# Side-chain replacements in a minibinder for a MerR family regulator

Our starting design is a 65-residue minibinder that lays its second and third helices, with neighbouring loops, against a MerR family transcriptional regulator from Alphaproteobacteria, possibly a single domain of it. All structures and binding outcomes here are predicted from models of the complex, not measured.

Target: MQIGELSRRCGVSARMLRYYERQGLLRPDRTPAGYRQYHRADVVAVRRIVRLNRAGLTLTMIKRLLPCAHPTGAGFSPCPEFTDGVRRQLAEIDQRIAALTDSRRLLRSYLAEAETVPRAATRP

Starting design: MTLLEKFIAWAKKKGDADEFVINTFRILLQEHNGNPSDDQIRSHLKEQGGYDDDEIDEFLALVHQ

In silico complex, binder last:
């Protein structure tokens, strides 16, 4: 596939995909005409980067993480600088979960109040 | 307009407003309590987004209007 289809499949701009290549995160093949050619493995690689970014990691941290994961594809080698960064992100995520939980509880109480004092409806 | 809203509008005008770019800028804001310095913005946009100095100067000019 070409860069446009990869961009569409992953939700990442072609500019950023070229930047990933410059950073060593992607190594696409070249066609005889010199165009970048991407494969299913490149989709998997980009989606992993996007997932880590959504978890709050910068590209700098993702670059450090990916070599730690690569021998098996299943885990990460511990690195104090990386693990401290991950711990900070987990703490921030936990705070957001707590806030969302409180918001959900509040909305449920509003709904319960509205249902205990109903107005007559014009239809069933 | 907030700093995040200025970045999103600028990135949209350049055709670069994807989820990764916007979220990466949001991370910068979180790290500096919503108030990064110009040097922090420049370093971040270079390292995380691959922007050049001319592009960053354009954005910083919008920030300081």
């Amino acid at each position: 596939m070409q860069i446009g289809e990869l961009s569409r499949r992953c939700g990442v701009s072609a500019r950023m995909l070229r930047y990933y290549e410059r950073q060593g995160l992607l190594r696409p093949d070249r066609t005889p005409a010199g165009y970048r050619q991407y494969h299913r493995a490149d989709v998997v690689a980009v989606r992993r980067i996007v997932r880590l970014n959504r978890a709050g990691l910068t590209l700098t941290m993702i670059k450090r993480l990916l070599p730690c994961a690569h021998p098996t594809g299943a885990g990460f080698s511990p690195c104090p600088e990386f693990t401290d960064g991950v711990r900070r992100q987990l703490a921030e995520i936990d705070q957001r979960i707590a806030a969302l939980t409180d918001s959900r509880r509040l909305l449920r109480s509003y709904l319960a109040e509205a249902e205990t004092v109903p107005r007559a409806a014009t239809r069933p | 307009m907030t700093l995040l809203e200025k970045f999103i509008a600028w990135a949209k005008k350049k055709g670069d407003a994807d989820e990764f770019v916007i979220n990466t800028f949001r991370i910068l804001l979180q790290e500096h309590n919503g108030n990064p310095s110009d040097d922090q913005i420049r370093s971040h946009l270079k390292e995380q987004g691959g922007y050049d100095d001319d592009e960053i100067d354009e954005f910083l000019a919008l920030v300081h209007q």

The binder's F20 sits among the target's M16, Y20, I49 and N53. Around it, the binder's D16 and E19 form salt bridges with the target's R15 and R54. Each round alters the binder and is judged against the incumbent, the best design so far.

## Round 1: G15→D, R26→Q, E31→K

Problem: The binder's loop residue G15 and helix 2 residue R26 make no steady contact, while E31 grazes the target's T58. Assume G15→D, R26→Q and E31→K are introduced together. Is binding predicted to drop?

Solution: No, it's predicted to rise, and all three are carried forward. None holds a steady target contact, so contacts don't explain the gain, and no single replacement can be credited.

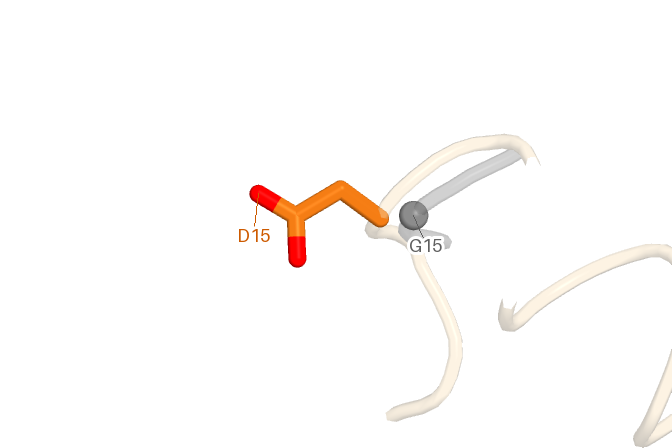
G15→D, with no target residue near enough to draw; close-ups show old side chains gray, new ones orange and target residues blue. In every panel, a dashed line is a polar contact in that particular model; the description keeps to bonds found in a majority of the models.

## Round 2: D18→W

Problem: The binder's loop residue D18 touches the target's V12 and hydrogen-bonds to S13, including its backbone. Explain what D18→W does to binding.

Solution: It impairs predicted binding and is discarded. Tryptophan lies against the target's G11, V12 and S13 without those hydrogen bonds. This loop probably favors a small acceptor over a broad ring.

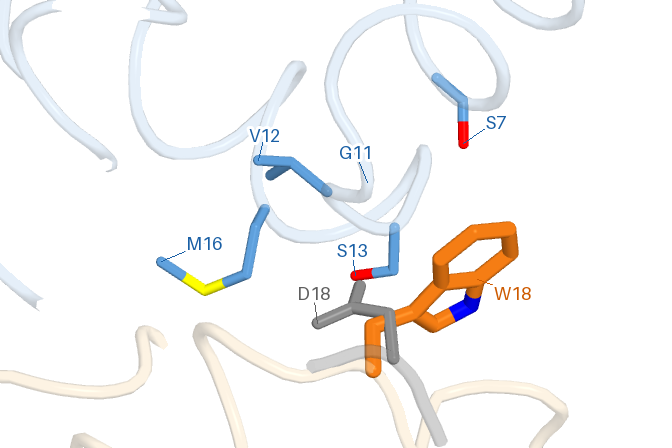
D18→W beside the target's G11, V12 and S13.

## Round 3: F20→L

Problem: On helix 2, the binder's F20 contacts the target's M16, Y20, I49, N53 and L59. Would the F20→L variant bind more weakly than the incumbent, or more strongly?

Solution: Far more weakly, the model predicts, so F20 stays. Leucine touches the target's V12, Y20, V50 and N53, and the binder's Q48 loses its hydrogen bond to the target's T60 backbone. Leucine's particular shape may sit poorly in this largely hydrophobic pocket.

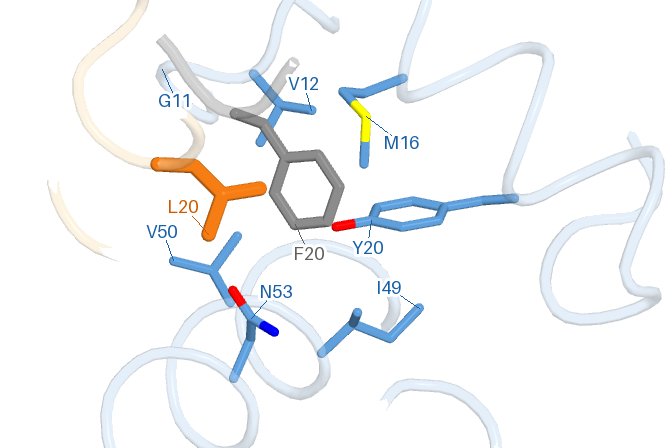
F20→L among the target's V12, M16, Y20, I49, V50 and N53.

## Round 4: E19→F

Problem: The binder's E19, on helix 2, rests against the target's R54 and forms a salt bridge with it. After E19→F, how well does this binder bind?

Solution: Less well than before, by prediction, so E19 remains. Phenylalanine still touches R54, without the salt bridge. A rigid, bulky ring may be awkward at this polar spot.

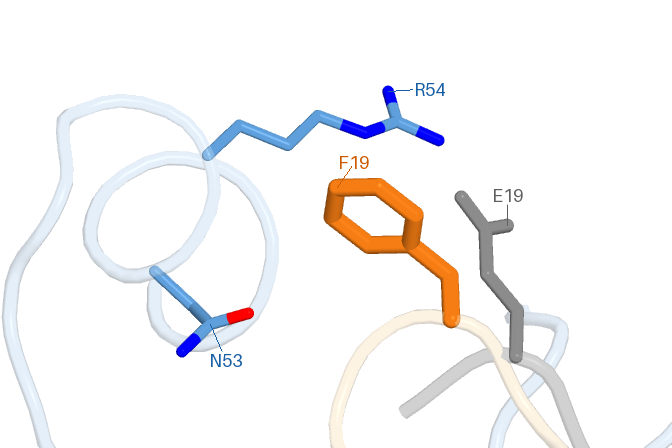
E19→F near the target's N53 and R54.

## Round 5: H44→S

Problem: The binder's H44, on helix 3, has no lasting contact with the target. Does H44→S weaken binding?

Solution: No, it is predicted to strengthen it, and S44 joins the incumbent. Serine makes no steady contact either, so any benefit is presumably indirect.

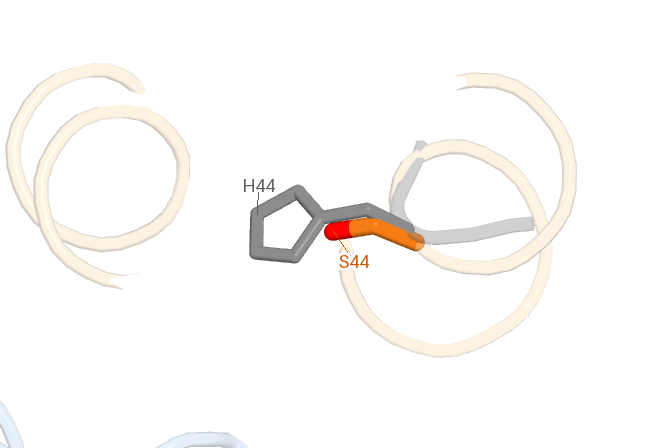
H44→S, with no target residue near enough to draw.

## Round 6: F20→L with S44

Problem: In the new incumbent, the binder's F20 still touches the target's M16, Y20, I49, N53 and L59. What's the effect of F20→L now?

Solution: Negative, with a large predicted loss, so it is again rejected. Leucine reaches only the target's Y20 and N53. Seeing the penalty in two backgrounds strengthens the case that leucine fits poorly.

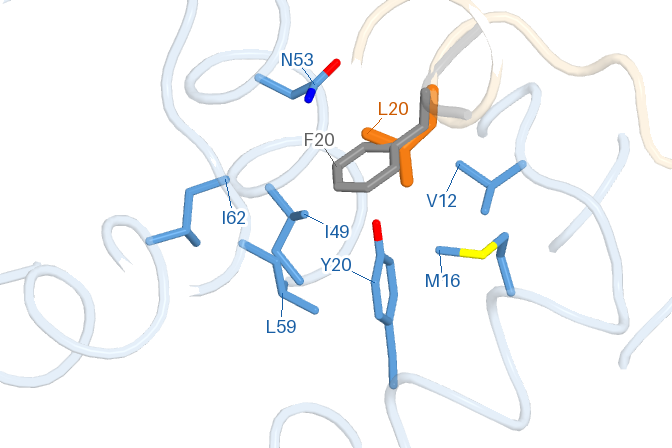
F20→L among the target's M16, Y20, I49, N53 and L59.

## Round 7: F20→Y

Problem: Assume F20→Y is introduced, adding a hydroxyl to the binder's ring in that same pocket. Is binding predicted to drop?

Solution: No, it's predicted to stay about level, and the incumbent stands. Tyrosine keeps the target's M16, Y20, I49 and N53, missing only L59. The pocket seems to tolerate the hydroxyl without rewarding it.

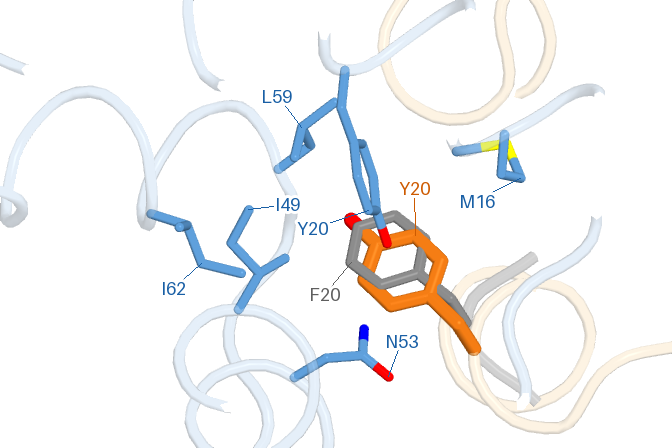
F20→Y among the target's M16, Y20, I49, N53 and L59.

## Round 8: Y51→W

Problem: The binder's loop residue Y51 lies against the target's R15 and hydrogen-bonds to it. Explain what Y51→W does to binding.

Solution: It leaves predicted binding essentially unchanged, so Y51 stays. Tryptophan loses the hydrogen bond but still contacts R15. Aromatic faces pair well with arginine, which may be what counts here.

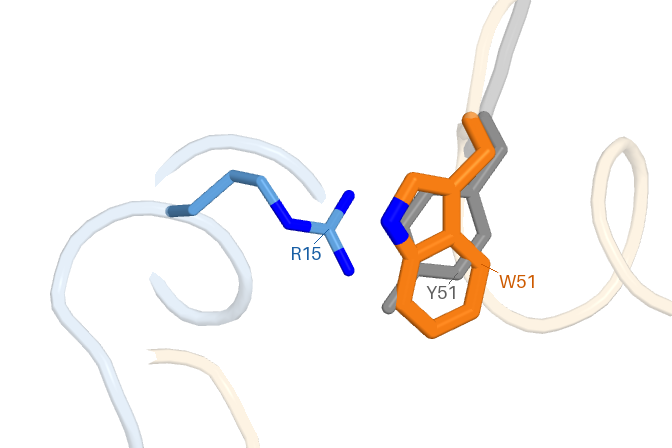
Y51→W beside the target's R15.

## Round 9: Q30→Y

Problem: The binder's Q30, on helix 2, touches and hydrogen-bonds to the target's R96. Would the Q30→Y variant bind more weakly or more strongly?

Solution: Probably neither; the predictions are roughly equal, and Q30 remains. Tyrosine touches R96 without the hydrogen bond, suggesting that bond is dispensable.

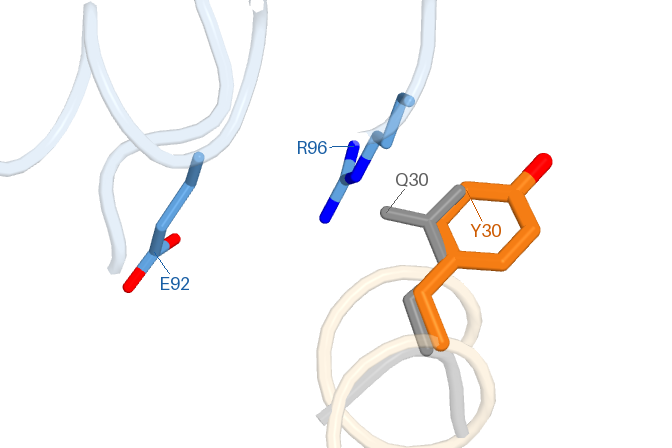
Q30→Y near the target's E92 and R96.

## Round 10: F20→I

Problem: The binder's F20 spans the target's pocket from M16 to L59. After F20→I, how well does this binder bind?

Solution: About as well as before, the model predicts, and F20 is retained. Isoleucine touches only the target's V12 and N53. An aromatic ring therefore seems optional, and the contacts don't explain why isoleucine is tolerated when leucine isn't.

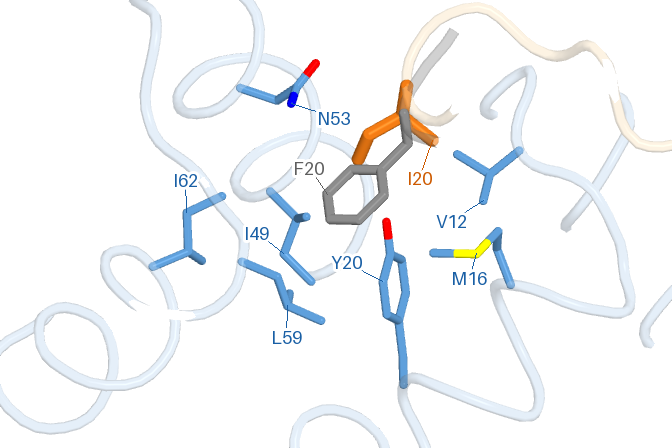
F20→I among the target's V12, M16, Y20, I49 and N53.

## Round 11: E19→M

Problem: The binder's E19 pairs its charge with the target's R54. Does E19→M weaken binding?

Solution: No, predicted binding looks unaffected, and the incumbent stays. Methionine merely brushes the target's G11 and N53. The salt bridge thus appears expendable, so phenylalanine's penalty more likely reflects shape than lost charge.

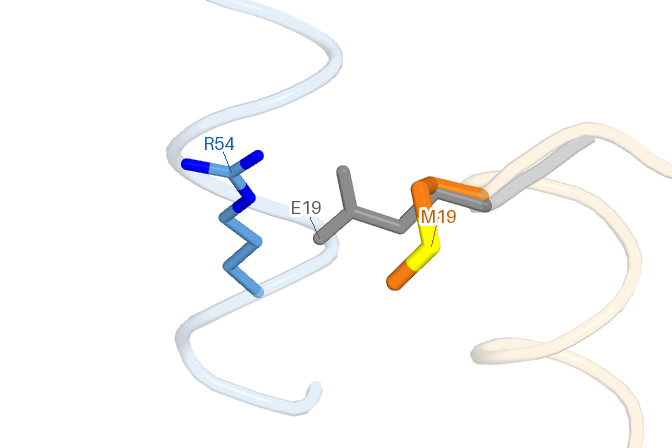
E19→M beside the target's R54.

## Round 12: Y51→M

Problem: The binder's Y51 offers the target's R15 both a ring and a hydrogen bond. What's the effect of Y51→M on binding?

Solution: Negative, by prediction, so it is dropped. Methionine scarcely reaches R15. Since tryptophan manages without the hydrogen bond, the missing ring is the likelier cause.

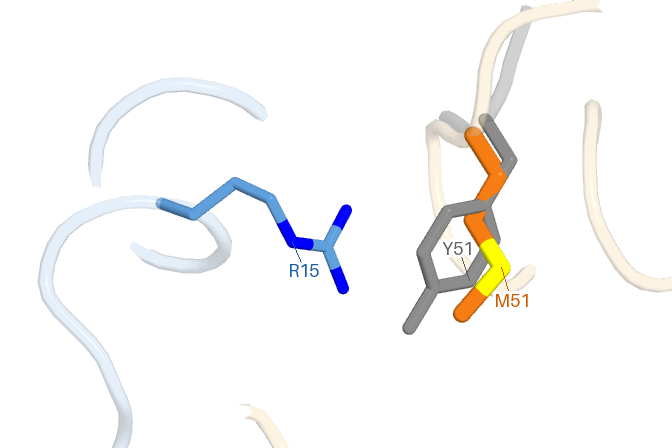
Y51→M beside the target's R15.

## Round 13: T24→S

Problem: On helix 2, the binder's T24 hydrogen-bonds to the target's N53. Assume T24→S is introduced. Is binding predicted to drop?

Solution: Yes, it's predicted to drop, and T24 stays. Serine keeps the hydrogen bond, so the contacts offer no clear explanation. Threonine's methyl group may help hold the hydroxyl in position.

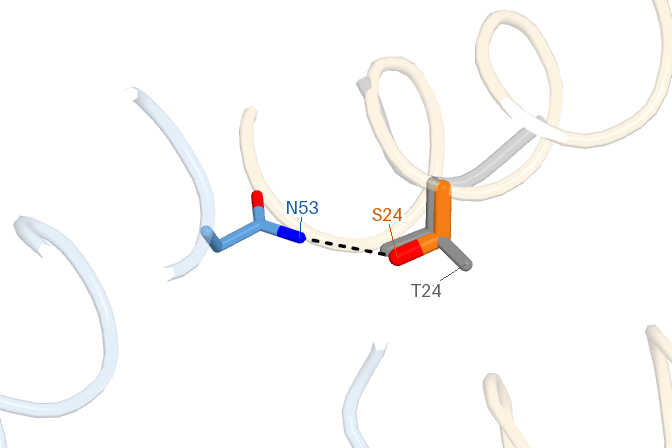
T24→S beside the target's N53.

## Round 14: G49→L

Problem: The binder's G49, on helix 3, hydrogen-bonds through its backbone to the target's R15. Explain what G49→L does to binding.

Solution: It enhances predicted binding, and L49 enters the incumbent. Leucine keeps the backbone bond and adds contact with the target's M16, although the binder's Q30 loses its hydrogen bond to the target's R96. Covering the hydrophobic methionine probably accounts for the gain.

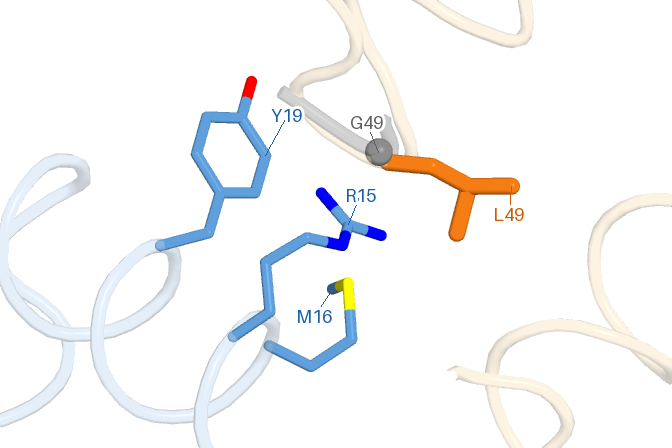
G49→L near the target's R15, M16 and Y19.

## Round 15: Q48→Y

Problem: On helix 3, the binder's Q48 touches the target's T58 and hydrogen-bonds to T60 and to the backbones of L59 and T60. Would the Q48→Y variant bind more weakly or more strongly?

Solution: More weakly, the model predicts, so Q48 stays. Tyrosine rests on T58 and T60 but makes none of those bonds. Glutamine's compact amide probably suits the exposed backbone better.

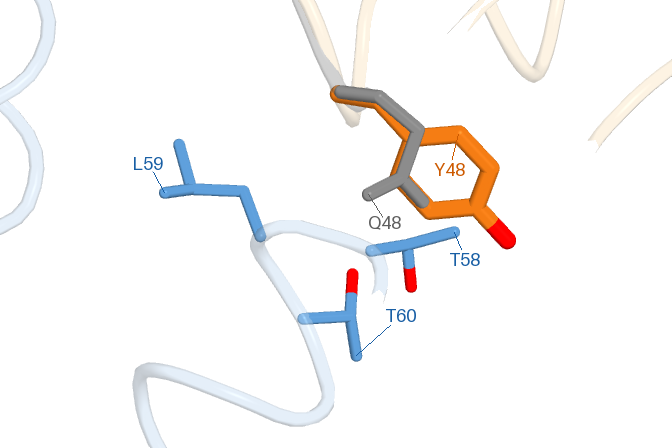
Q48→Y beside the target's T58, L59 and T60.

## Round 16: N23→Q, K46→M, G50→W

Problem: The binder's N23 (helix 2) hydrogen-bonds to the target's N53, the backbone of K46 (helix 3) bonds to the target's Y19, and the loop residue G50 skims the target's R15, Y19 and R22. After N23→Q, K46→M and G50→W, how well does this binder bind?

Solution: Far less well, by prediction, and all three are discarded. The model cannot place the binder reliably. Tryptophan might crowd the target, or glutamine overreach N53, but their effects cannot be separated.

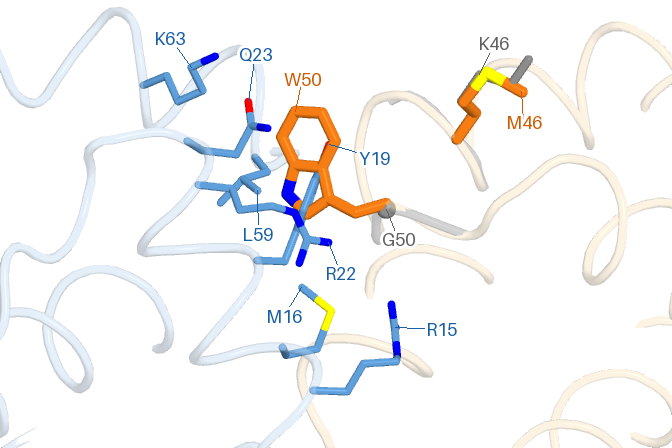
G50→W and K46→M, overlaid on the incumbent's pose, near the target's R15, Y19 and R22.

## Round 17: L49→W

Problem: The binder's L49 touches the target's M16 and bonds through its backbone to R15. Does L49→W weaken binding?

Solution: Yes, the predicted loss is large, and L49 stays. No trustworthy binding arrangement emerges. The space that accepts leucine is probably too small for tryptophan.

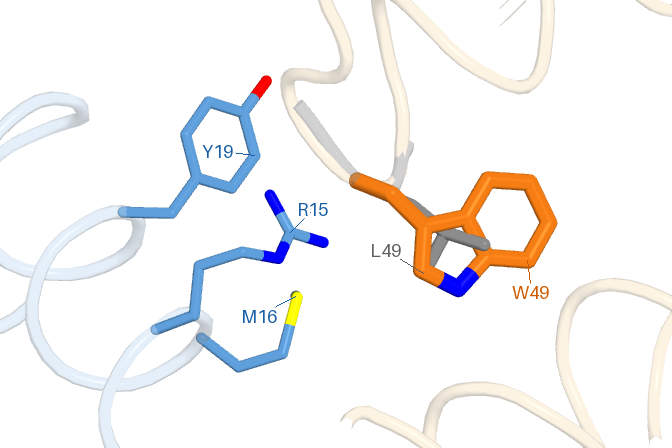
L49→W near the target's R15, M16 and Y19.

## Round 18: D18→W, F20→N, Y51→V

Problem: The binder's D18 bonds to the target's S13, F20 occupies the pocket, and Y51 contacts the target's R15. What's the joint effect of D18→W, F20→N and Y51→V?

Solution: Negative, with a large predicted drop, so the incumbent stands. The binder's placement becomes uncertain. D18→W is unfavorable alone; a polar pocket residue and a missing ring may add to that, but neither is tested separately.

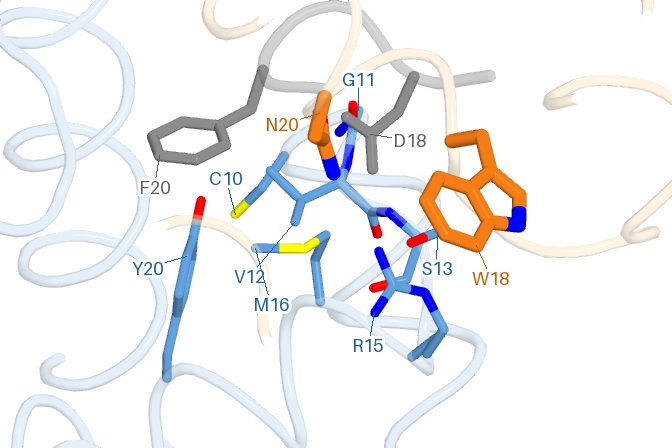
F20→N and D18→W, overlaid on the incumbent's pose, near the target's V12, S13, M16 and Y20.

## The resulting design

The best design overall comes from round 14 and carries G15→D, R26→Q, E31→K, H44→S and G49→L. It is predicted to bind far better than the start, with a confidently modelled interface.

Final design: MTLLEKFIAWAKKKDDADEFVINTFQILLQKHNGNPSDDQIRSSLKEQLGYDDDEIDEFLALVHQ

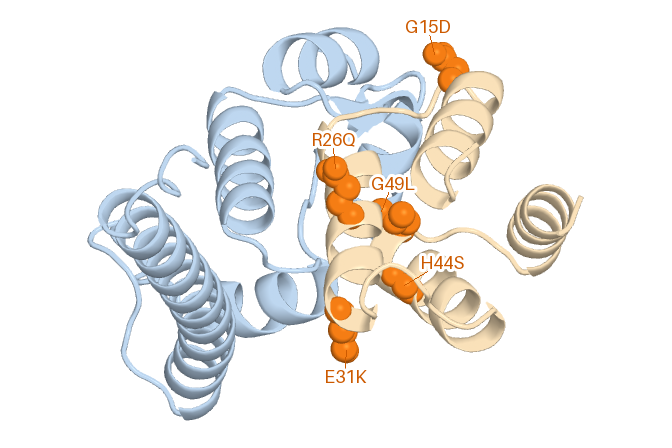
The final complex, with the target pale blue, the binder pale orange and side chains that differ from the start as orange spheres.

## What this target wants

The predictions favor phenylalanine at binder position 20, in the pocket lined by the target's M16, Y20, I49, N53 and L59; tyrosine and isoleucine do about as well. They also favor leucine at binder position 49, against the target's M16, and tyrosine or tryptophan at 51, against its R15.

Around that core, they favor keeping the binder's D18 for the target's S13, T24 for N53, and Q48 for L59 and T60. The binder's D16 and N23 also hold polar contacts, though neither is tested alone. Position 19 accepts glutamate or methionine.

On the binder, the predictions advise against leucine at 20, serine at 24, methionine at 51, and the bulky rings tried at 18, 19, 48 and 49. Positions without steady target contact deserve attention too, since two predicted gains arise there.